The target is a FeoA domain-containing protein from Lachnospiraceae, and the sequence used may be just one domain of it. The binding site is a patch of loops with neighbouring helices, and the binder is a 126-residue nanobody. All structures and binding effects here were computed rather than measured, so they could be mistaken.

Target sequence: MESLMNAKSGEVCTIKWMVGNPAVMDWIRGYDIEEGSQIQVIQQYSGSVIIGHGGVRLALDKTTAERIKI

Starting nanobody: QVQLVESGGGLVQAGGSLRLSCAASGNIFDEYEVGWYRQTPGSQRELVATILNEDSNYAGNTNYVDSVKGRFTISGDNAKNTVYLQMSSLKPEDTAVYYCNLRQFDDSVNRLYKYWGQGTQVTVSS

Numbering runs sequentially along each chain, with no antibody scheme. In the starting model, the target offered nonpolar surface at Trp17, Val19 and Pro22, along with charged residues including Lys16, Glu35, Arg67 and Lys69. A script chose the nanobody mutations, making each mutant from the baseline, the best design up to that point.

## F105T/L112I

In the nanobody's CDR3 loop, Phe105 lay against the target's Met1, Lys16 and Trp17, and Leu112 also touched Trp17. The predicted verdict on F105T/L112I was an impaired binder. No reliable pose emerged. Threonine is much smaller than phenylalanine and may have left Trp17 poorly covered, though the isoleucine could share the blame.

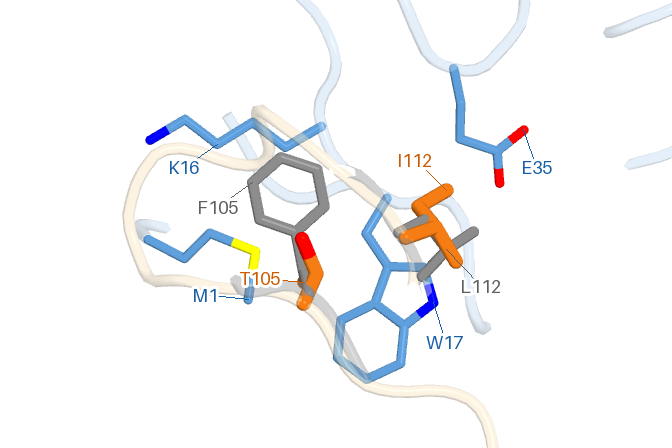
F105T/L112I laid onto the baseline pose near Met1, Lys16, Trp17 and Glu35, with old side chains gray, new ones orange and target residues blue. Each close-up shows one of several predicted models, with close polar atoms joined by dashes; the text follows the consensus of the predictions, so the two can differ.

## E31K/T50W/L52Y

Glu31 in CDR1 touched the target's Trp17 and formed a salt bridge with its Lys69. In CDR2, Thr50 had no lasting contact, while Leu52 met the target's Val19 and Arg67. In the E31K/T50W/L52Y mutant, predicted recognition of the target was better, and it became the baseline.

Trp50 spread across the target's Val19, Gly20 and Pro22, and Tyr52 added Trp17 to the leucine's contacts. Lys31 stayed on Trp17 without the salt bridge. The nanobody's Glu33 gained a hydrogen bond to Trp17, while its Arg103 and Asp107 lost hydrogen bonds to the target's backbone. Broad rings covering the loop plausibly outweighed the losses, but no mutation was tested alone.

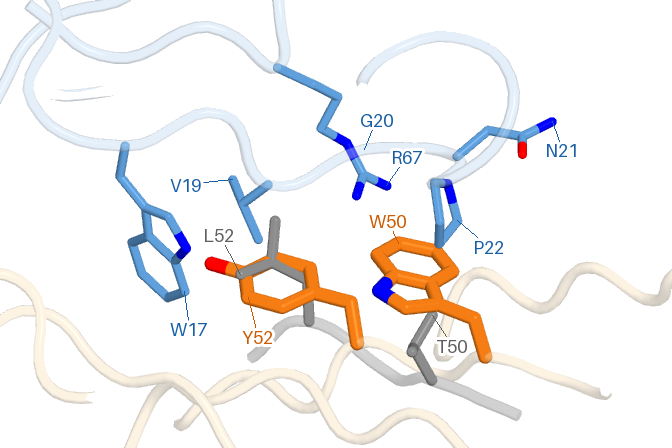
L52Y and T50W beside the target's Trp17, Val19, Gly20, Pro22 and Arg67.

## R103Y/F105Y

Arg103 in CDR3 paired with the target's Glu35 but sat near the like charge of its Arg29, and Phe105 still rested on Met1, Lys16 and Trp17. Here R103Y/F105Y lowered predicted binding sharply, leaving no trustworthy pose. Losing the salt bridge may have cost more than relieving the repulsion gained, or the hydroxyl at 105 may have fitted badly.

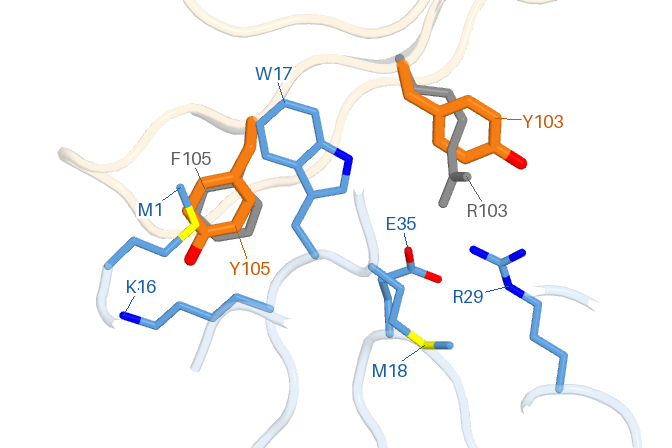
F105Y/R103Y laid onto the baseline pose near the target's Lys16, Trp17, Arg29 and Glu35.

## F105L/D107N

Phe105 covered the target's Met1, Lys16 and Trp17, whereas Asp107, also in CDR3, by now only grazed Met1. As for F105L/D107N, the nanobody ended up binding far worse in the prediction, and its placement was uncertain. Leucine lacks a flat face to lay against tryptophan, which may explain this, although a negative charge was lost too.

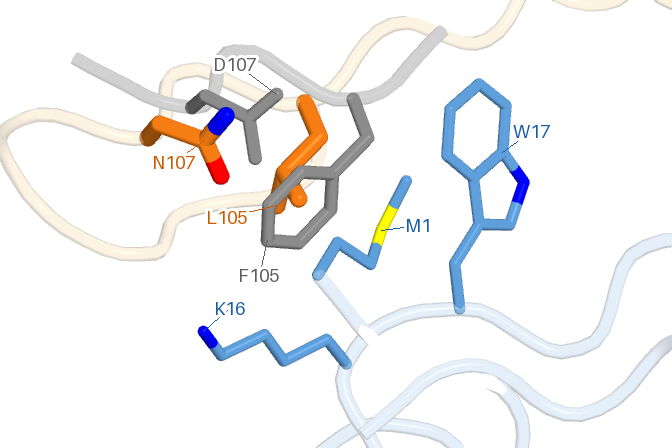
F105L/D107N near the target's Met1, Lys16 and Trp17.

## R103E/F105R/L112D

Arg103 and Leu112 both met the target's Glu35, while Phe105 and Leu112 flanked its Trp17. Introducing R103E/F105R/L112D greatly decreased the computed affinity, and no convincing complex formed. The mutations probably put acids near Glu35 and a positive charge near the target's Lys16, while removing nonpolar cover from Trp17.

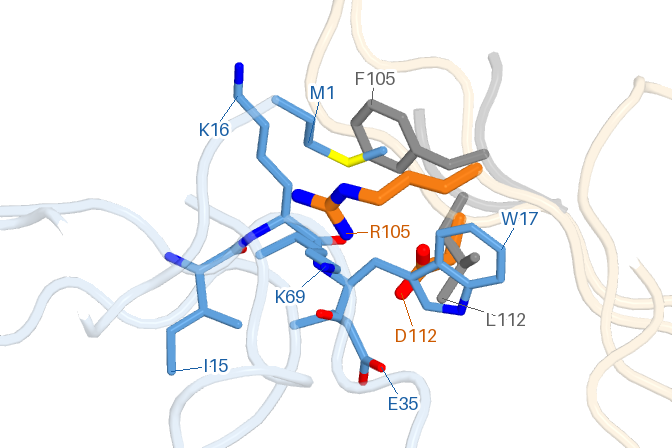
F105R and L112D laid onto the baseline pose near the target's Lys16, Trp17 and Glu35.

## W50L/Y52K/R103V

Trp50 and Tyr52 covered the target's loop from Trp17 to Pro22, with Tyr52 also touching Arg67, and Arg103 paired with the target's Glu35. With W50L/Y52K/R103V, the modelled association seemed to deteriorate badly. The pose was unresolved, but losing the rings and the salt bridge, and bringing a lysine toward Arg67, could all have contributed.

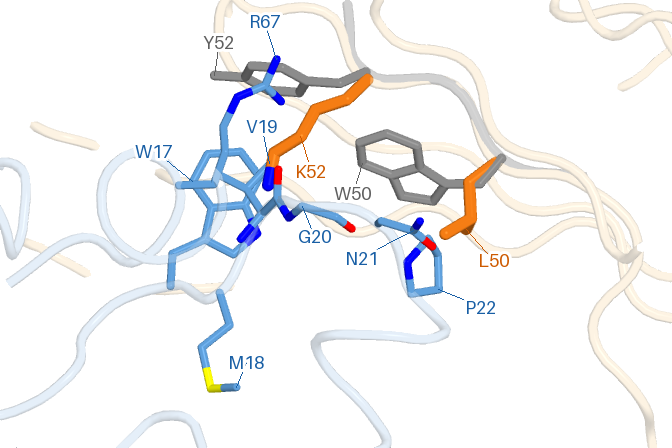
Y52K and W50L laid onto the baseline pose near the target's Trp17, Val19, Pro22 and Arg67.

## Y52F/F105Y/L112Y

Tyr52, Phe105 and Leu112 all touched the target's Trp17, with Tyr52 also reaching Val19 and Arg67. The computed verdict on Y52F/F105Y/L112Y was a severely impaired binder with no dependable pose. Aromatic character alone was evidently not enough. The new tyrosines may have crowded Trp17, or the hydroxyl at 52 may have mattered.

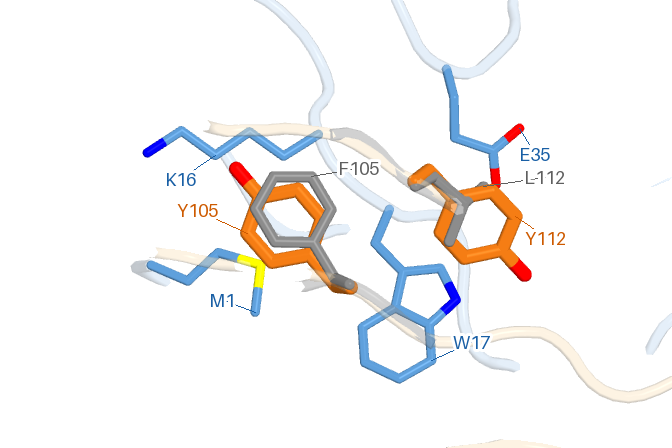
F105Y and L112Y laid onto the baseline pose near the target's Met1, Lys16, Trp17 and Glu35.

## Y32W/R103K

Tyr32 in CDR1 only brushed the target's Trp17, and Arg103 paired with its Glu35, close to Arg29. In the Y32W/R103K mutant, predicted recognition was far better. It became the baseline, carrying E31K/T50W/L52Y along.

The pose shifted. Lys103 formed a salt bridge with the target's helical Asp26 and lay against Arg29, despite their like charges. Trp50 gave up the target's Val19 but hydrogen-bonded to the Gly20 backbone, Glu33 moved from Trp17 toward Pro22, and Lys31 reached Met1. The new charge pairing may have seated the nanobody better. Trp32 still hardly met Trp17, but it could have reshaped CDR1, so the credit cannot be divided.

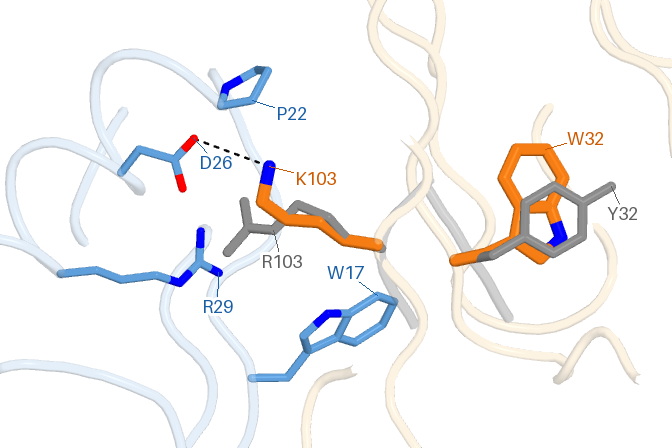
R103K/Y32W near the target's Trp17, Pro22, Asp26 and Arg29, with the old binder laid onto the new pose.

## W50V/E54D/L112K

Trp50 now lay along the target's Gly20, Asn21 and Pro22. Glu54 in CDR2 touched its Trp17 and paired with Arg67 and Lys69, while Leu112 rested on its Arg29 and Glu35. Here W50V/E54D/L112K lowered predicted binding steeply.

In a shifted pose, Val50 scarcely reached Gly20, and the shorter Asp54 kept the salt bridge to Lys69 but not Arg67. Lys112 paired with Glu35, but Lys103 lost the target's Asp26. The new ion pair apparently could not repay these losses.

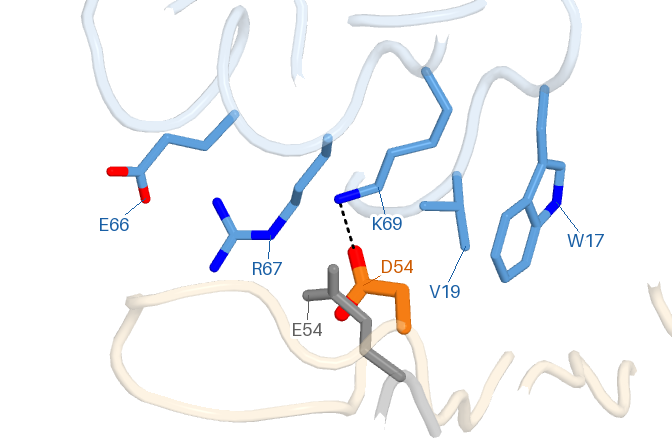
E54D near the target's Trp17, Val19, Arg67 and Lys69, with the old binder laid onto the new pose.

## Y52E/L112M

Tyr52 leaned on the target's Val19 and Arg67, and Leu112 on its Arg29 and Glu35. As for Y52E/L112M, the nanobody was predicted to bind much worse. Glu52 made a salt bridge with Arg67 but left Val19, Met112 traded Arg29 for Trp17, and Trp50 lost its hydrogen bond to the target's Gly20. Position 52 may need a ring's packing more than a complementary charge.

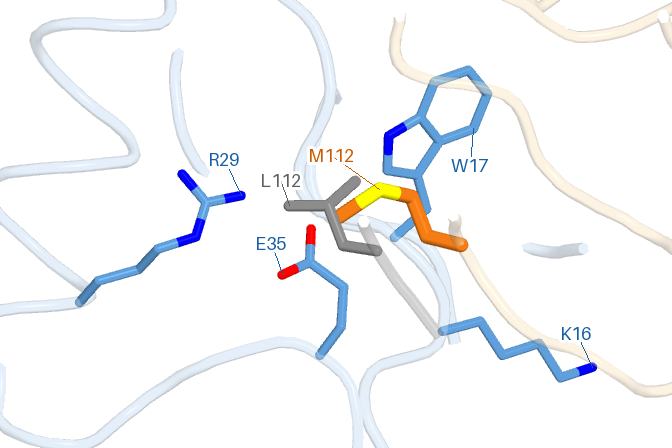
L112M beside the target's Lys16, Trp17, Arg29 and Glu35.

## K31E/Y52L

Lys31 touched the target's Met1 and Trp17, and Tyr52 its Val19 and Arg67. Introducing K31E/Y52L, which restored the starting residues, greatly decreased the predicted affinity. Leu52 kept the tyrosine's partners, but Glu31 touched only Trp17, the pose shifted, and Lys103 lost the target's Asp26. This suggests that at least one of Lys31 and Tyr52 helped hold the baseline's orientation.

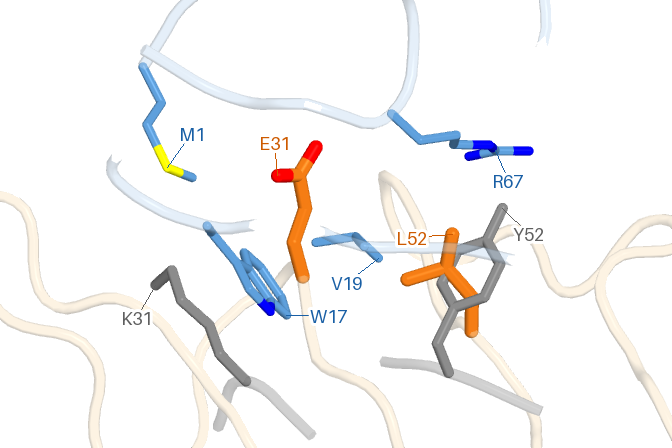
Y52L/K31E near the target's Met1, Trp17, Val19 and Arg67.

## E54L/F105L

Glu54 paired with the target's Arg67 and Lys69, while Phe105 touched its Lys16, Trp17 and Glu35. With E54L/F105L, the computed association seemed to deteriorate, though less drastically than in the preceding mutant. Leu54 lay on Trp17 and Val19, and Leu105 kept only Trp17. The extra nonpolar contact may have partly offset the missing salt bridges and ring.

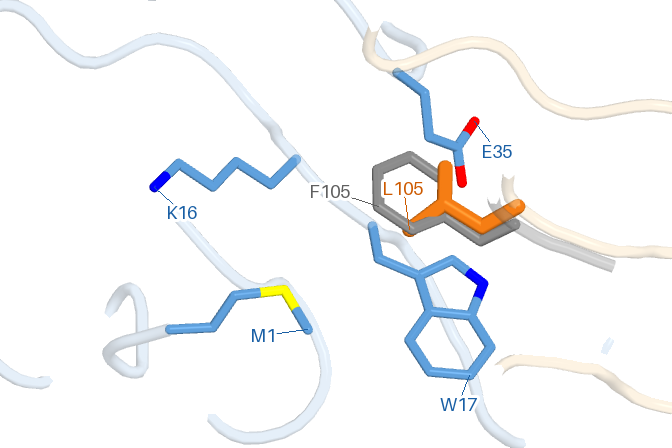
F105L beside the target's Met1, Lys16, Trp17 and Glu35.

## K31L/Y52G

Lys31 lay against the target's Met1 and Trp17, and Tyr52 against its Val19 and Arg67. The predicted verdict on K31L/Y52G was a heavily impaired binder that could not be placed reliably. Glycine probably left a gap over Val19 and loosened CDR2, and the lysine's loss may have added to the damage.

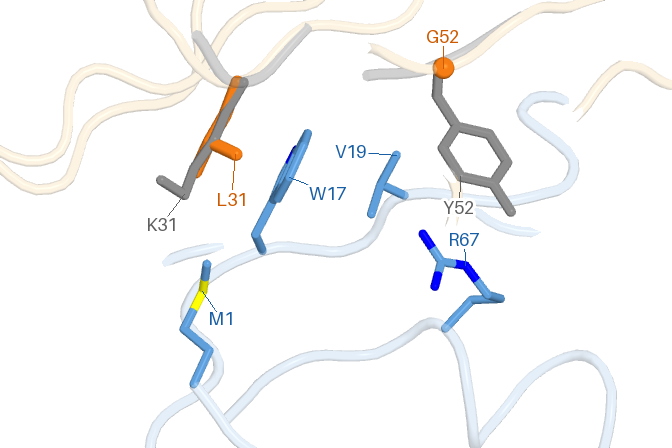
K31L/Y52G laid onto the baseline pose near the target's Met1, Trp17, Val19 and Arg67.

## K31E/E33I/E54G

Lys31 met the target's Met1 and Trp17. Glu33 in CDR1 touched its Val19 and Pro22 and hydrogen-bonded to the Gly20 backbone, while Glu54 paired with its Arg67 and Lys69. In the K31E/E33I/E54G mutant, modelled recognition was far poorer, with no credible pose. Isoleucine and glycine have no polar side chains to take over those bonds, which likely contributed.

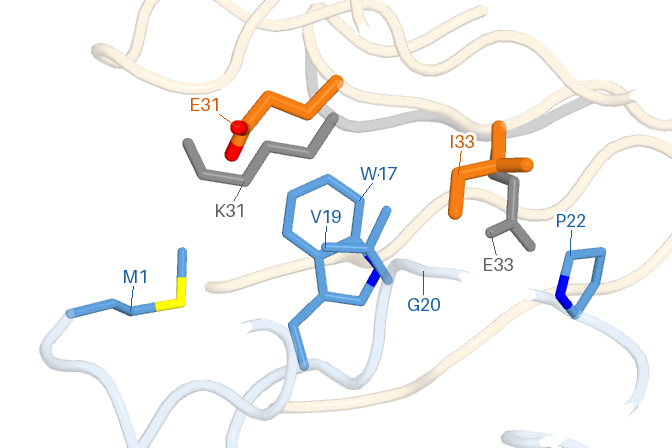
E33I and K31E laid onto the baseline pose near the target's Met1, Trp17, Val19, Gly20 and Pro22.

## E33I/Y52L/F105Y

Glu33 held the target's Gly20 backbone, Tyr52 met its Val19 and Arg67, and Phe105 its Lys16, Trp17 and Glu35. Here E33I/Y52L/F105Y lowered predicted binding substantially. The nanobody took a different pose, with Ile33 and Leu52 touching only Trp17, and Tyr105 on Lys16 and Trp17. Without the backbone hydrogen bond, nonpolar packing may have been too indiscriminate to fix the orientation.

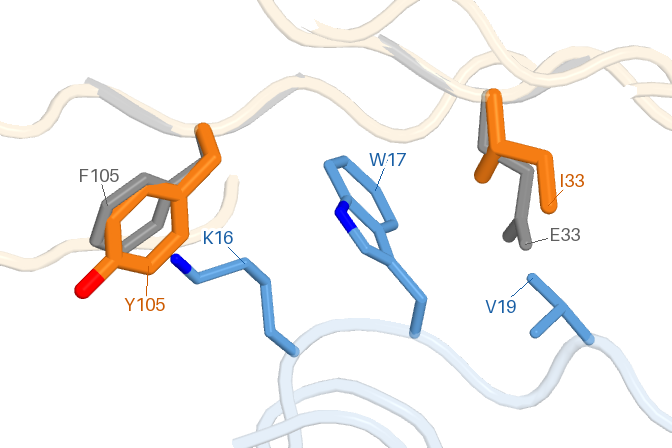
F105Y and E33I near the target's Lys16, Trp17 and Val19, with the old binder laid onto the new pose.

## W50F/L112V

Trp50 covered the target's Gly20 through Pro22 and hydrogen-bonded to the Gly20 backbone, while Leu112 touched its Arg29 and Glu35. As for W50F/L112V, the nanobody was expected to bind far worse. Phe50 kept Gly20 and Pro22 but lost Asn21 and the hydrogen bond, having no ring NH to donate. Val112 touched Trp17 instead, and Lys103 lost the target's Asp26. Even these conservative swaps apparently unsettled the fit.

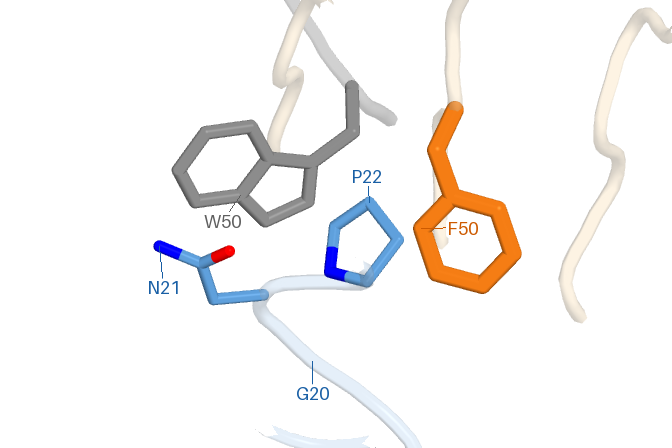
W50F beside the target's Gly20, Asn21 and Pro22.

## F105G/L112I

Phe105 rested on the target's Lys16, Trp17 and Glu35, and Leu112 on its Arg29 and Glu35. Introducing F105G/L112I strongly decreased the computed affinity and left the pose in doubt. Removing the ring probably uncovered Trp17, although isoleucine's different branching could also have hurt.

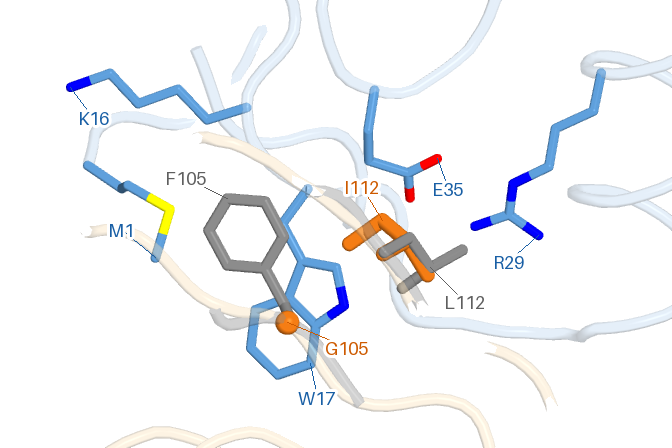
L112I/F105G laid onto the baseline pose near the target's Lys16, Trp17, Arg29 and Glu35.

## N53S/E54A

Asn53 in CDR2 only skimmed the target's Trp17, while Glu54 touched Trp17 and paired with Arg67 and Lys69. With N53S/E54A, the predicted association seemed to deteriorate greatly. Ser53 remained marginal, Ala54 made no lasting contact, and Trp50 lost its hydrogen bond to the target's Gly20. The missing glutamate is the likelier cause, though it was not isolated.

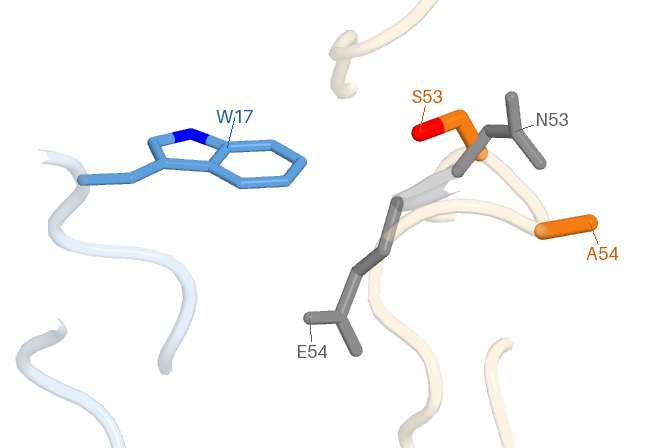
E54A/N53S near the target's Trp17, with the old binder laid onto the new pose.

## What the target favors

The best design carried E31K/Y32W/T50W/L52Y/R103K. It was predicted to bind far better than the starting nanobody, with a confidently modelled interface.

Final nanobody: QVQLVESGGGLVQAGGSLRLSCAASGNIFDKWEVGWYRQTPGSQRELVAWIYNEDSNYAGNTNYVDSVKGRFTISGDNAKNTVYLQMSSLKPEDTAVYYCNLKQFDDSVNRLYKYWGQGTQVTVSS

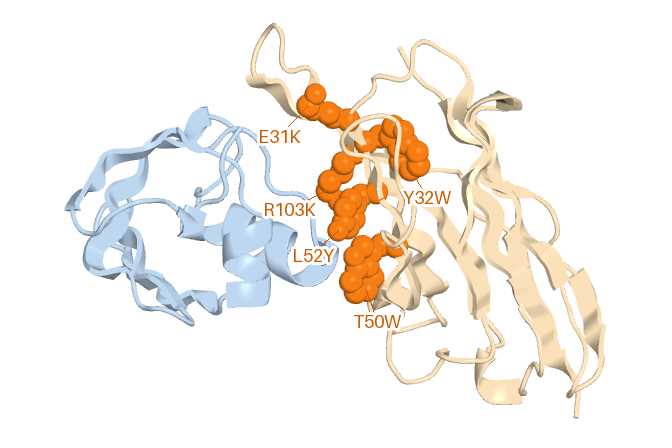
The whole final complex, with the target pale blue, the nanobody pale orange and side chains that differ from the start as orange spheres.

The predictions favor broad coverage of the target's loop from Trp17 to Pro22. Tryptophan at nanobody position 50 supplied both a large face and a backbone hydrogen bond to the target's Gly20, which the nanobody's Glu33 also held. Tyr52 covered the target's Val19 and Arg67, Phe105 and Lys31 lay against its Trp17, and framework Leu47 met its Pro22.

Around that patch, they favor side chains of the right charge and reach: glutamate at 54 for the target's Arg67 and Lys69, lysine at 103 for its Asp26, and leucine at 112 against its Arg29 and Glu35. The nanobody's Trp32 is best kept alongside Lys103, though its role is unclear.

The predictions argue against shrinking the rings at 50, 52 and 105, adding a hydroxyl at 105, removing the acids at 33 and 54, or trading packing for a new salt bridge at 52 or 112. Because every mutant combined mutations, these preferences are inferences from groups of changes.